# Nanobody mutations against a MerR family transcriptional regulator

Target, a Bacteroidota MerR family regulator (possibly a single domain of it): MLINELSRRTGIPIATLRYYEGYGLITGRPDSSIRSNNYKHYDEETVALVEWIIEAKQAGFTLGEIKQWLNDWFNKRLSVSRKLEIVHKKIAEVDEKISQLRRLKKLLQRGIRDIENDVC

Starting binder, a 116-residue nanobody: QLQLVESGGGLVQAGGSMRLSCAASGSRISGEVGWHRQAPGKQRELVAAILGGLTSYDDSVKGRFTISRDNTKNTVYLQMNSLKVEDTAVYYCARLGPFGIFVDYWGQGTQVTVSS

Here is the predicted structure of the unmutated complex.
Amino acid sequence: MLINELSRRTGIPIATLRYYEGYGLITGRPDSSIRSNNYKHYDEETVALVEWIIEAKQAGFTLGEIKQWLNDWFNKRLSVSRKLEIVHKKIAEVDEKISQLRRLKKLLQRGIRDIENDVC
Amino acid sequence: QLQLVESGGGLVQAGGSMRLSCAASGSRISGEVGWHRQAPGKQRELVAAILGGLTSYDDSVKGRFTISRDNTKNTVYLQMNSLKVEDTAVYYCARLGPFGIFVDYWGQGTQVTVSS
Repeated sequence: MLINELSRRTGIPIATLRYYEGYGLITGRPDSSIRSNNYKHYDEETVALVEWIIEAKQAGFTLGEIKQWLNDWFNKRLSVSRKLEIVHKKIAEVDEKISQLRRLKKLLQRGIRDIENDVC
Repeated sequence: QLQLVESGGGLVQAGGSMRLSCAASGSRISGEVGWHRQAPGKQRELVAAILGGLTSYDDSVKGRFTISRDNTKNTVYLQMNSLKVEDTAVYYCARLGPFGIFVDYWGQGTQVTVSS
């Protein structure tokens, strides 16, 4: 299939799929029946891979993290300790975001008190 | 909602072959799918997984088992050859979350018994 069909099948914009390919997450292949090598073809395996990338992104993983994991998958090694490392790192990143949001909330609450007291 | 139903289990002699099927309903089976097994008194273990064109196998089954996907039938298969008595277990298919760190959906399981 061409990139426009891949986009329809996955619900992902063509520009985003081109970014994934340039980032090395997916690979199109030239059609051997095509005189010009400007058109890339994608298979059902690529559809499944894009769907997996979407889910990993929805779970809060970056494209860099996804790419690194796919490289590890290709080497057929994803131990329990490796999985735990990935999860612990992600939890720590989420905890930092929670802390940042809590600090913002306190700043806004202080702002309410200053407004009520006509200080600003 | 995705539902997974395993079939194809039963009794087979050692050295024999069997194919398990994991039929999906409710939605398209997508992403990473794994076959797991649980022998009596043991923890459930991942035996084989498929993600797009990528496959992975536990060392105990490598070269004997083949996982495959048929998107037109919304089904994942496990072809088991050269079966051994230690392959006796309940086999579950599962749709795995990203990186295989959790399971989204389990099937009900199918019993495979390998007799000597």

The site was a largely helical surface, with a hydrophobic patch formed by target Trp52, Phe61, Ile66, Trp69, Trp73 and Phe74. The starting binder covered it with side chains from all three CDR loops, while binder Arg28 and Arg95 formed salt bridges with target Glu51 and Glu55, respectively.

All structures were predicted, and each effect came from comparing computed interfaces rather than from measurement. Numbering is sequential along each chain, not by an antibody scheme. Every mutation was made in the binder and compared with the working design, the best design up to that point.

## 1. Phe99Lys

Carrying Phe99Lys, the nanobody was predicted to bind far more weakly than the working design. Phe99 in CDR3 had nestled among target Trp52, Phe61, Ile66 and Trp69, whereas the mutant could not be placed reliably. Burying a charge in this hydrophobic pocket was probably too costly.

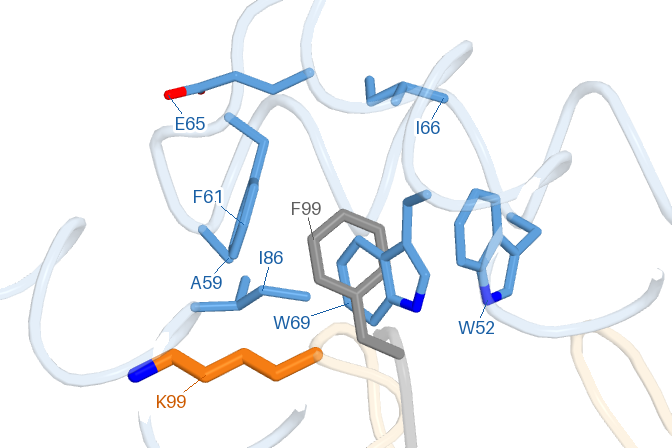
Phe99Lys, with the old side chain in gray, the new one in orange and target residues including Trp52, Phe61, Ile66 and Trp69 in blue. In every panel, a dashed line is a polar contact in that particular model; the text follows the consensus of the predictions, so the two can differ.

## 2. Arg28Lys and Phe99Gly

With Arg28Lys and Phe99Gly in place, the binder was expected to hold the target about as before, and neither was kept. Lys28 in CDR1 preserved the salt bridge to target Glu51 without arginine's close approach to target Arg9. Gly99 only grazed target Trp52 and Trp69, but the binder shifted, moving its Pro98 off target Glu55 and onto Phe61. Reduced repulsion or the new pose may have offset the missing ring.

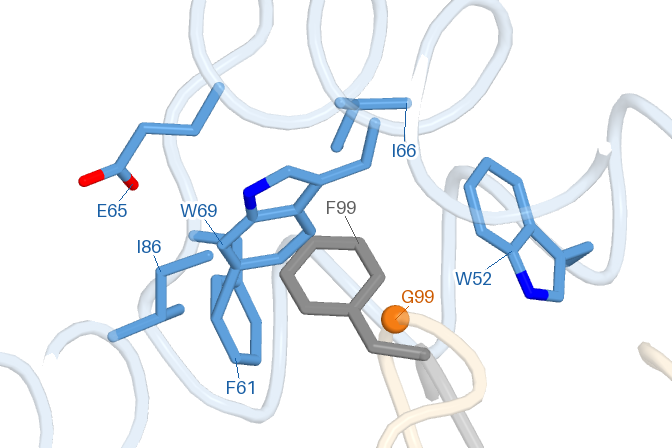
Phe99Gly beside target Trp52, Phe61, Ile66 and Trp69.

## 3. Arg95Asp

Arg95Asp made predicted binding weaker. Arg95 in CDR3 had paired with target Glu55, and the mutant had no dependable pose. Aspartate presumably turned an attraction into a repulsion between two acids.

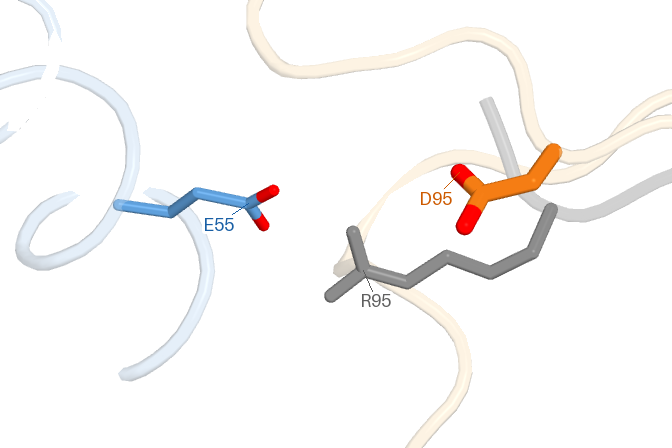
Arg95Asp with target Glu55.

## 4. Glu32Asp and Gly100Lys

Comparing Glu32Asp plus Gly100Lys with the working design, computed binding heavily favored the working design. Glu32 in CDR1 had rested on target Trp73, and Gly100 in CDR3 had brushed target Lys83. No trustworthy complex emerged for the mutant. The shorter acid, the added positive charge or the loss of glycine's flexibility could each have contributed.

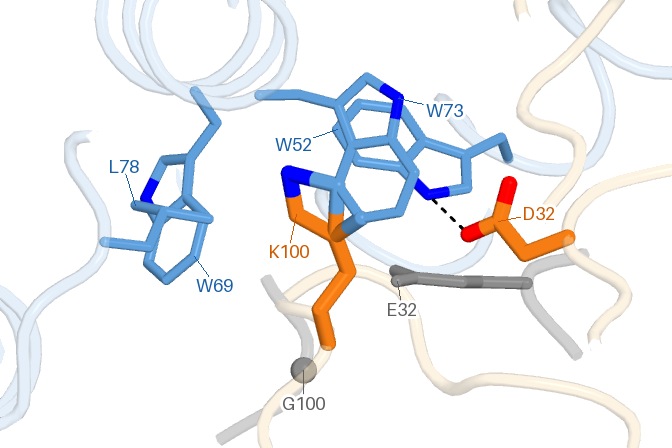
Glu32Asp and Gly100Lys near target Trp52, Trp69, Trp73 and Leu78.

## 5. Leu51Asp

Predicted binding strength for Leu51Asp was far lower than for the working design. Leu51 in CDR2 had lain against target Trp52, and the mutant's placement was uncertain. A small, strongly hydrated acid was probably a poor partner for that aromatic ring.

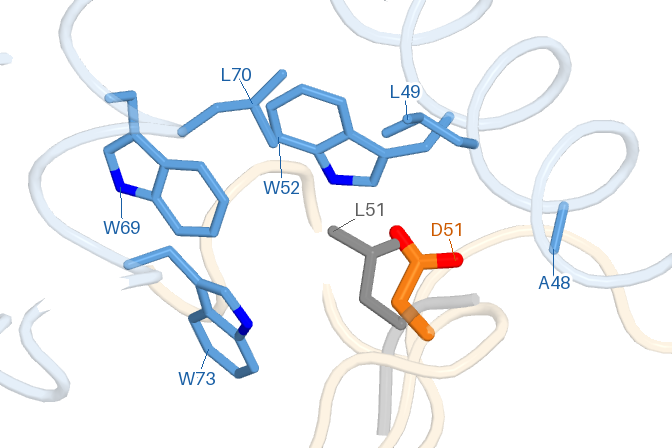
Leu51Asp, overlaid on the earlier design's pose, near target Leu49, Trp52, Trp69 and Trp73.

## 6. Gly31Tyr and Phe99Asn

Relative to the working design, Gly31Tyr with Phe99Asn was predicted to disfavor complex formation. Gly31 in CDR1 had skimmed target Ala48, Glu51 and Trp52, while Phe99 had occupied the pocket. The mutant gave no reliable pose, leaving crowding by tyrosine and a polar amide in the pocket as plausible causes.

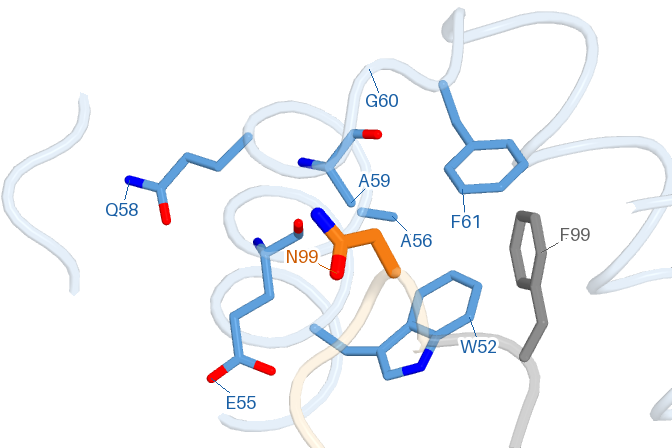
Phe99Asn, overlaid on the earlier design's pose, near target Trp52, Glu55, Ala56 and Phe61.

## 7. Gly52Ala and Leu54Phe

Carrying Gly52Ala and Leu54Phe in CDR2, the nanobody was predicted to be a stronger binder, and it became the working design. Gly52 had made only glancing contact with target Glu45 and Ala48, whereas Ala52 sat against target Ala48 and Leu49. Phe54 kept leucine's contact with target Phe74 and also reached Trp73.

Elsewhere, binder Glu32 gained a hydrogen bond to target Trp73, binder Leu51 met the same residue, and binder Pro98 reached target Ala59. Fuller nonpolar packing probably helped, although neither mutation could be credited alone.

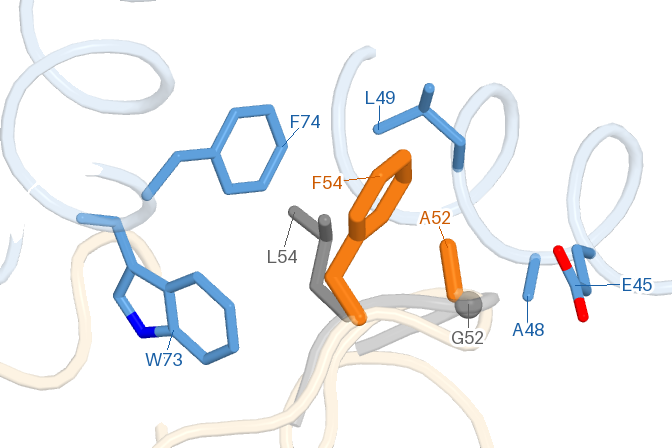
Gly52Ala and Leu54Phe with target Glu45, Ala48, Leu49, Trp73 and Phe74.

## 8. Phe99Met

Once Phe99Met was introduced, the modelled binder held the target more tightly, and the mutation was kept. Both residues touched target Trp52, Ala56, Phe61, Ile66 and Trp69 and made a backbone hydrogen bond to Trp69, so the contacts did not explain the gain. Flexible methionine may have fitted the pocket more comfortably than a rigid ring.

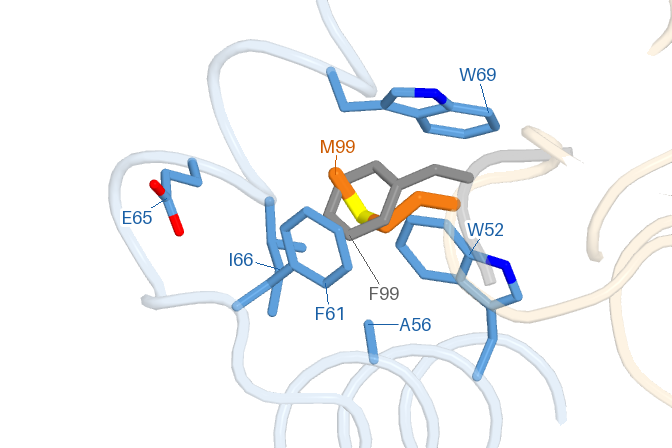
Phe99Met among target Trp52, Ala56, Phe61, Ile66 and Trp69.

## 9. Pro98Leu

Pro98Leu made no real difference to predicted binding and was set aside. In CDR3, leucine retained proline's contact with target Ala59 and exchanged packing against target Glu55 for a backbone hydrogen bond to it. Binder Ile101 gained contact with target Trp69, but binder Leu51 and Ala52 lost target Trp69 and Leu49, respectively. These changes may have cancelled out.

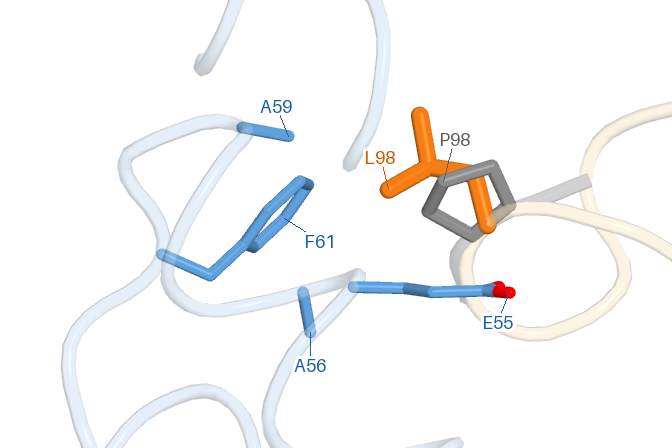
Pro98Leu beside target Glu55, Ala56, Ala59 and Phe61.

## 10. Gly53Leu

Between Gly53Leu and the working design, the working design had a large advantage in predicted binding. Gly53 in CDR2 had scarcely reached target Glu45, and the mutant lacked a credible pose. So faint a contact did not explain the loss; the loop may have needed glycine's small size or backbone freedom.

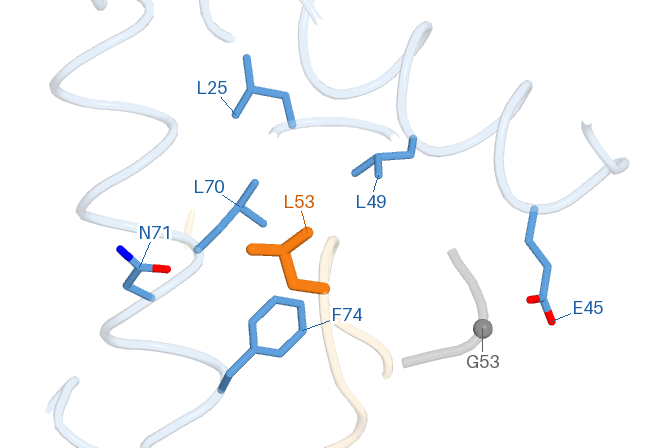
Gly53Leu, overlaid on the earlier design's pose, near target Glu45, Leu49, Leu70 and Phe74.

## 11. Met99Val

Computed binding strength for Met99Val fell far below that of the working design. Of the target pocket residues that methionine had touched, valine kept only Trp69, without the backbone hydrogen bond. Binder Leu51 also lost target Trp69. Although hydrophobic, the short, branched side chain apparently could not span the pocket.

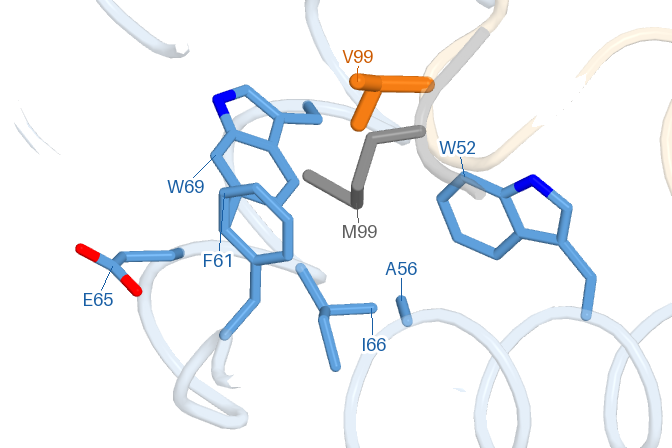
Met99Val with target Trp52, Ala56, Phe61, Ile66 and Trp69.

## 12. Glu32Ile

Relative to the working design, Glu32Ile was predicted to favor complex formation, and it was carried forward. This CDR1 position gave up a hydrogen bond to target Trp73 and settled against target Trp52 and Trp69. Binder Leu51, Phe54 and Ser56 also lost contact with target Trp73. Replacing an acid with a nonpolar group among the tryptophans seemed to outweigh those losses.

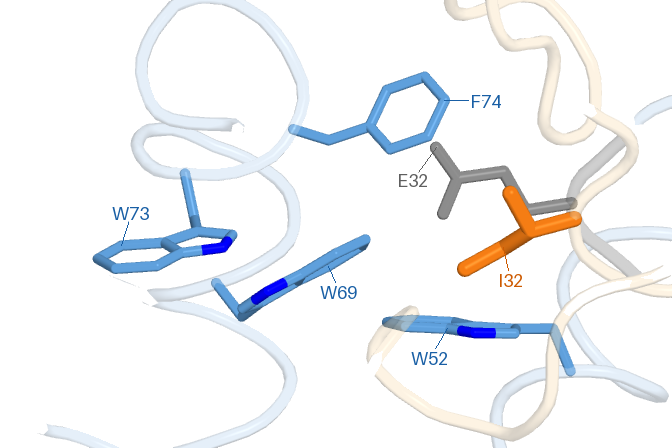
Glu32Ile among target Trp52, Trp69, Trp73 and Phe74.

## 13. Pro98Leu

Carrying Pro98Leu, now alongside Ile32, the nanobody was expected to bind more strongly, and it became the working design. Proline had touched target Glu55, Ala56 and Ala59. Leucine lay against target Glu55, Ala59 and Phe61 and added a backbone hydrogen bond to Glu55.

Binder Leu46 and Leu96 gained target Trp73, and binder Ile101 gained target Trp69 as binder Ile32 lost it. The same mutation had been neutral in mutant 9, so its value appeared to depend on the residue at binder position 32.

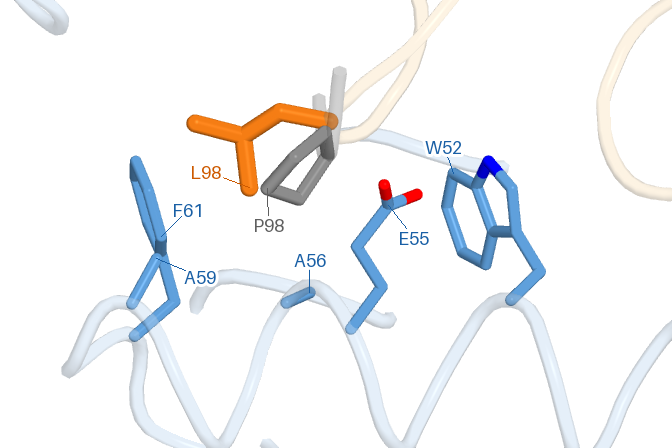
Pro98Leu with target Trp52, Glu55, Ala56, Ala59 and Phe61.

## 14. Ser56Thr and Arg95Ser

Once Ser56Thr and Arg95Ser were introduced, predicted binding stayed about level, and neither was kept. Thr56 in CDR2 retained serine's contact with target Phe74, adding a hydrogen bond to its backbone and contact with target Trp73. Ser95 lost the salt bridge to target Glu55 and found no lasting partner. A gain at one position may have masked a loss at the other.

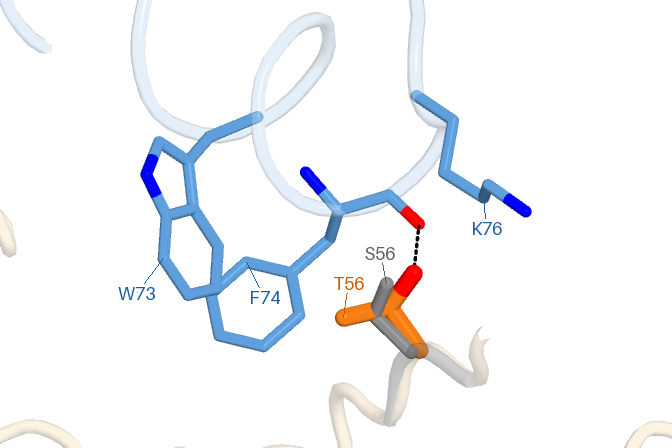
Ser56Thr beside target Trp73, Phe74 and Lys76.

## 15. Met99Phe

Met99Phe made modelled binding weaker, in agreement with mutant 8. The ring touched the same pocket residues, but the backbone hydrogen bond moved from target Trp69 to Trp73. Binder Leu98 lost both its packing and its hydrogen bond with target Glu55, suggesting that the bulkier residue displaced the loop.

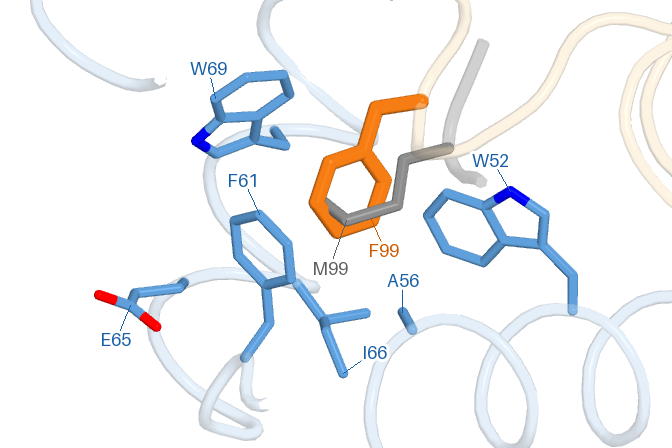
Met99Phe among target Trp52, Ala56, Phe61, Ile66 and Trp69.

## 16. Met99Gly

Set against the working design, Met99Gly was at a large disadvantage in predicted binding. Methionine's pocket contacts and backbone hydrogen bond gave way to light touches on target Trp52, Trp69 and Trp73. Glycine had been tolerated in mutant 2, but with Arg28Lys, different neighbors and a shifted pose. Here, apparently, nothing made up for the vacated pocket.

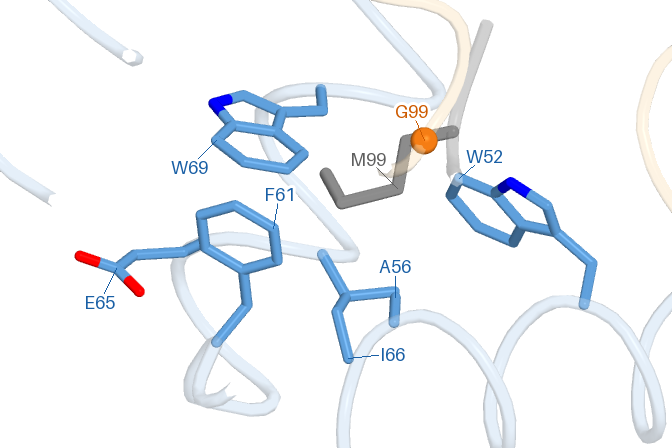
Met99Gly with target Trp52, Ala56, Phe61, Ile66 and Trp69.

## 17. Thr55Val and Ile101Met

Expected binding strength for Thr55Val with Ile101Met was about level with the working design, which was retained. Either residue at CDR2 position 55 only grazed target Phe74. Met101 in CDR3 kept isoleucine's contacts with target Trp69 and Val87 and added Phe61, with no evident net benefit for the pair.

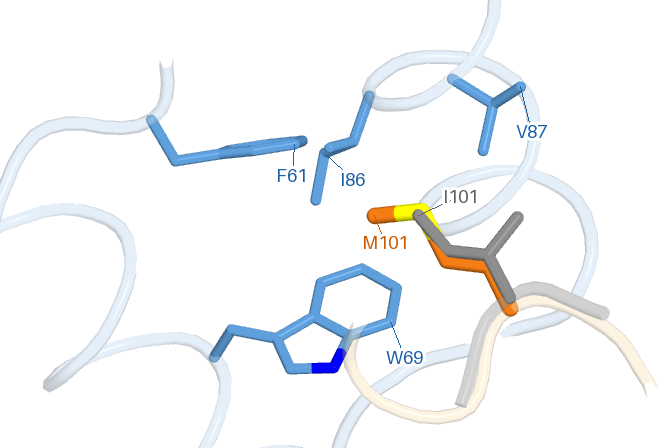
Ile101Met near target Phe61, Trp69, Ile86 and Val87.

## The final design

Mutant 13 was the best design overall, combining Glu32Ile, Gly52Ala, Leu54Phe, Pro98Leu and Phe99Met. Its interface was modelled with confidence, and its predicted binding was far better than that of the starting nanobody.

Final sequence: QLQLVESGGGLVQAGGSMRLSCAASGSRISGIVGWHRQAPGKQRELVAAILAGFTSYDDSVKGRFTISRDNTKNTVYLQMNSLKVEDTAVYYCARLGLMGIFVDYWGQGTQVTVSS

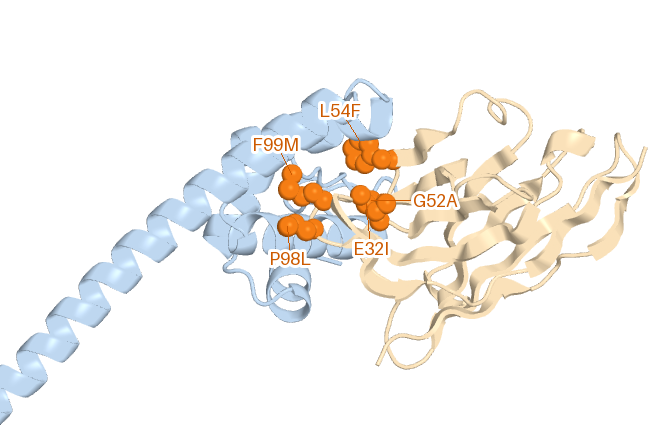
The final complex, with the target in pale blue, the binder in pale orange and side chains that differ from the start as orange spheres.

## What this target wants from a binder

The predictions favored well-fitted nonpolar side chains across the target's aromatic patch. At binder position 99, methionine best suited the pocket of target Trp52, Ala56, Phe61, Ile66 and Trp69, ahead of phenylalanine. Binder Ile32 and Leu51 covered target Trp52 and Phe74, and binder Leu98 helped once Ile32 was present. In CDR2, Ala52 and Phe54 were favored as a pair. Binder Arg28 and Arg95 supplied positive partners for target Glu51 and Glu55, although Lys28 and Ser95 were each tolerated in a double mutant.

The predictions argued against aspartate at binder positions 51 and 95, leucine in place of Gly53, and lysine or valine at position 99, where glycine also fared badly as a single mutation. Extra contacts did not always improve predicted binding, and a neutral mutation could be worth retesting after the interface around it had changed.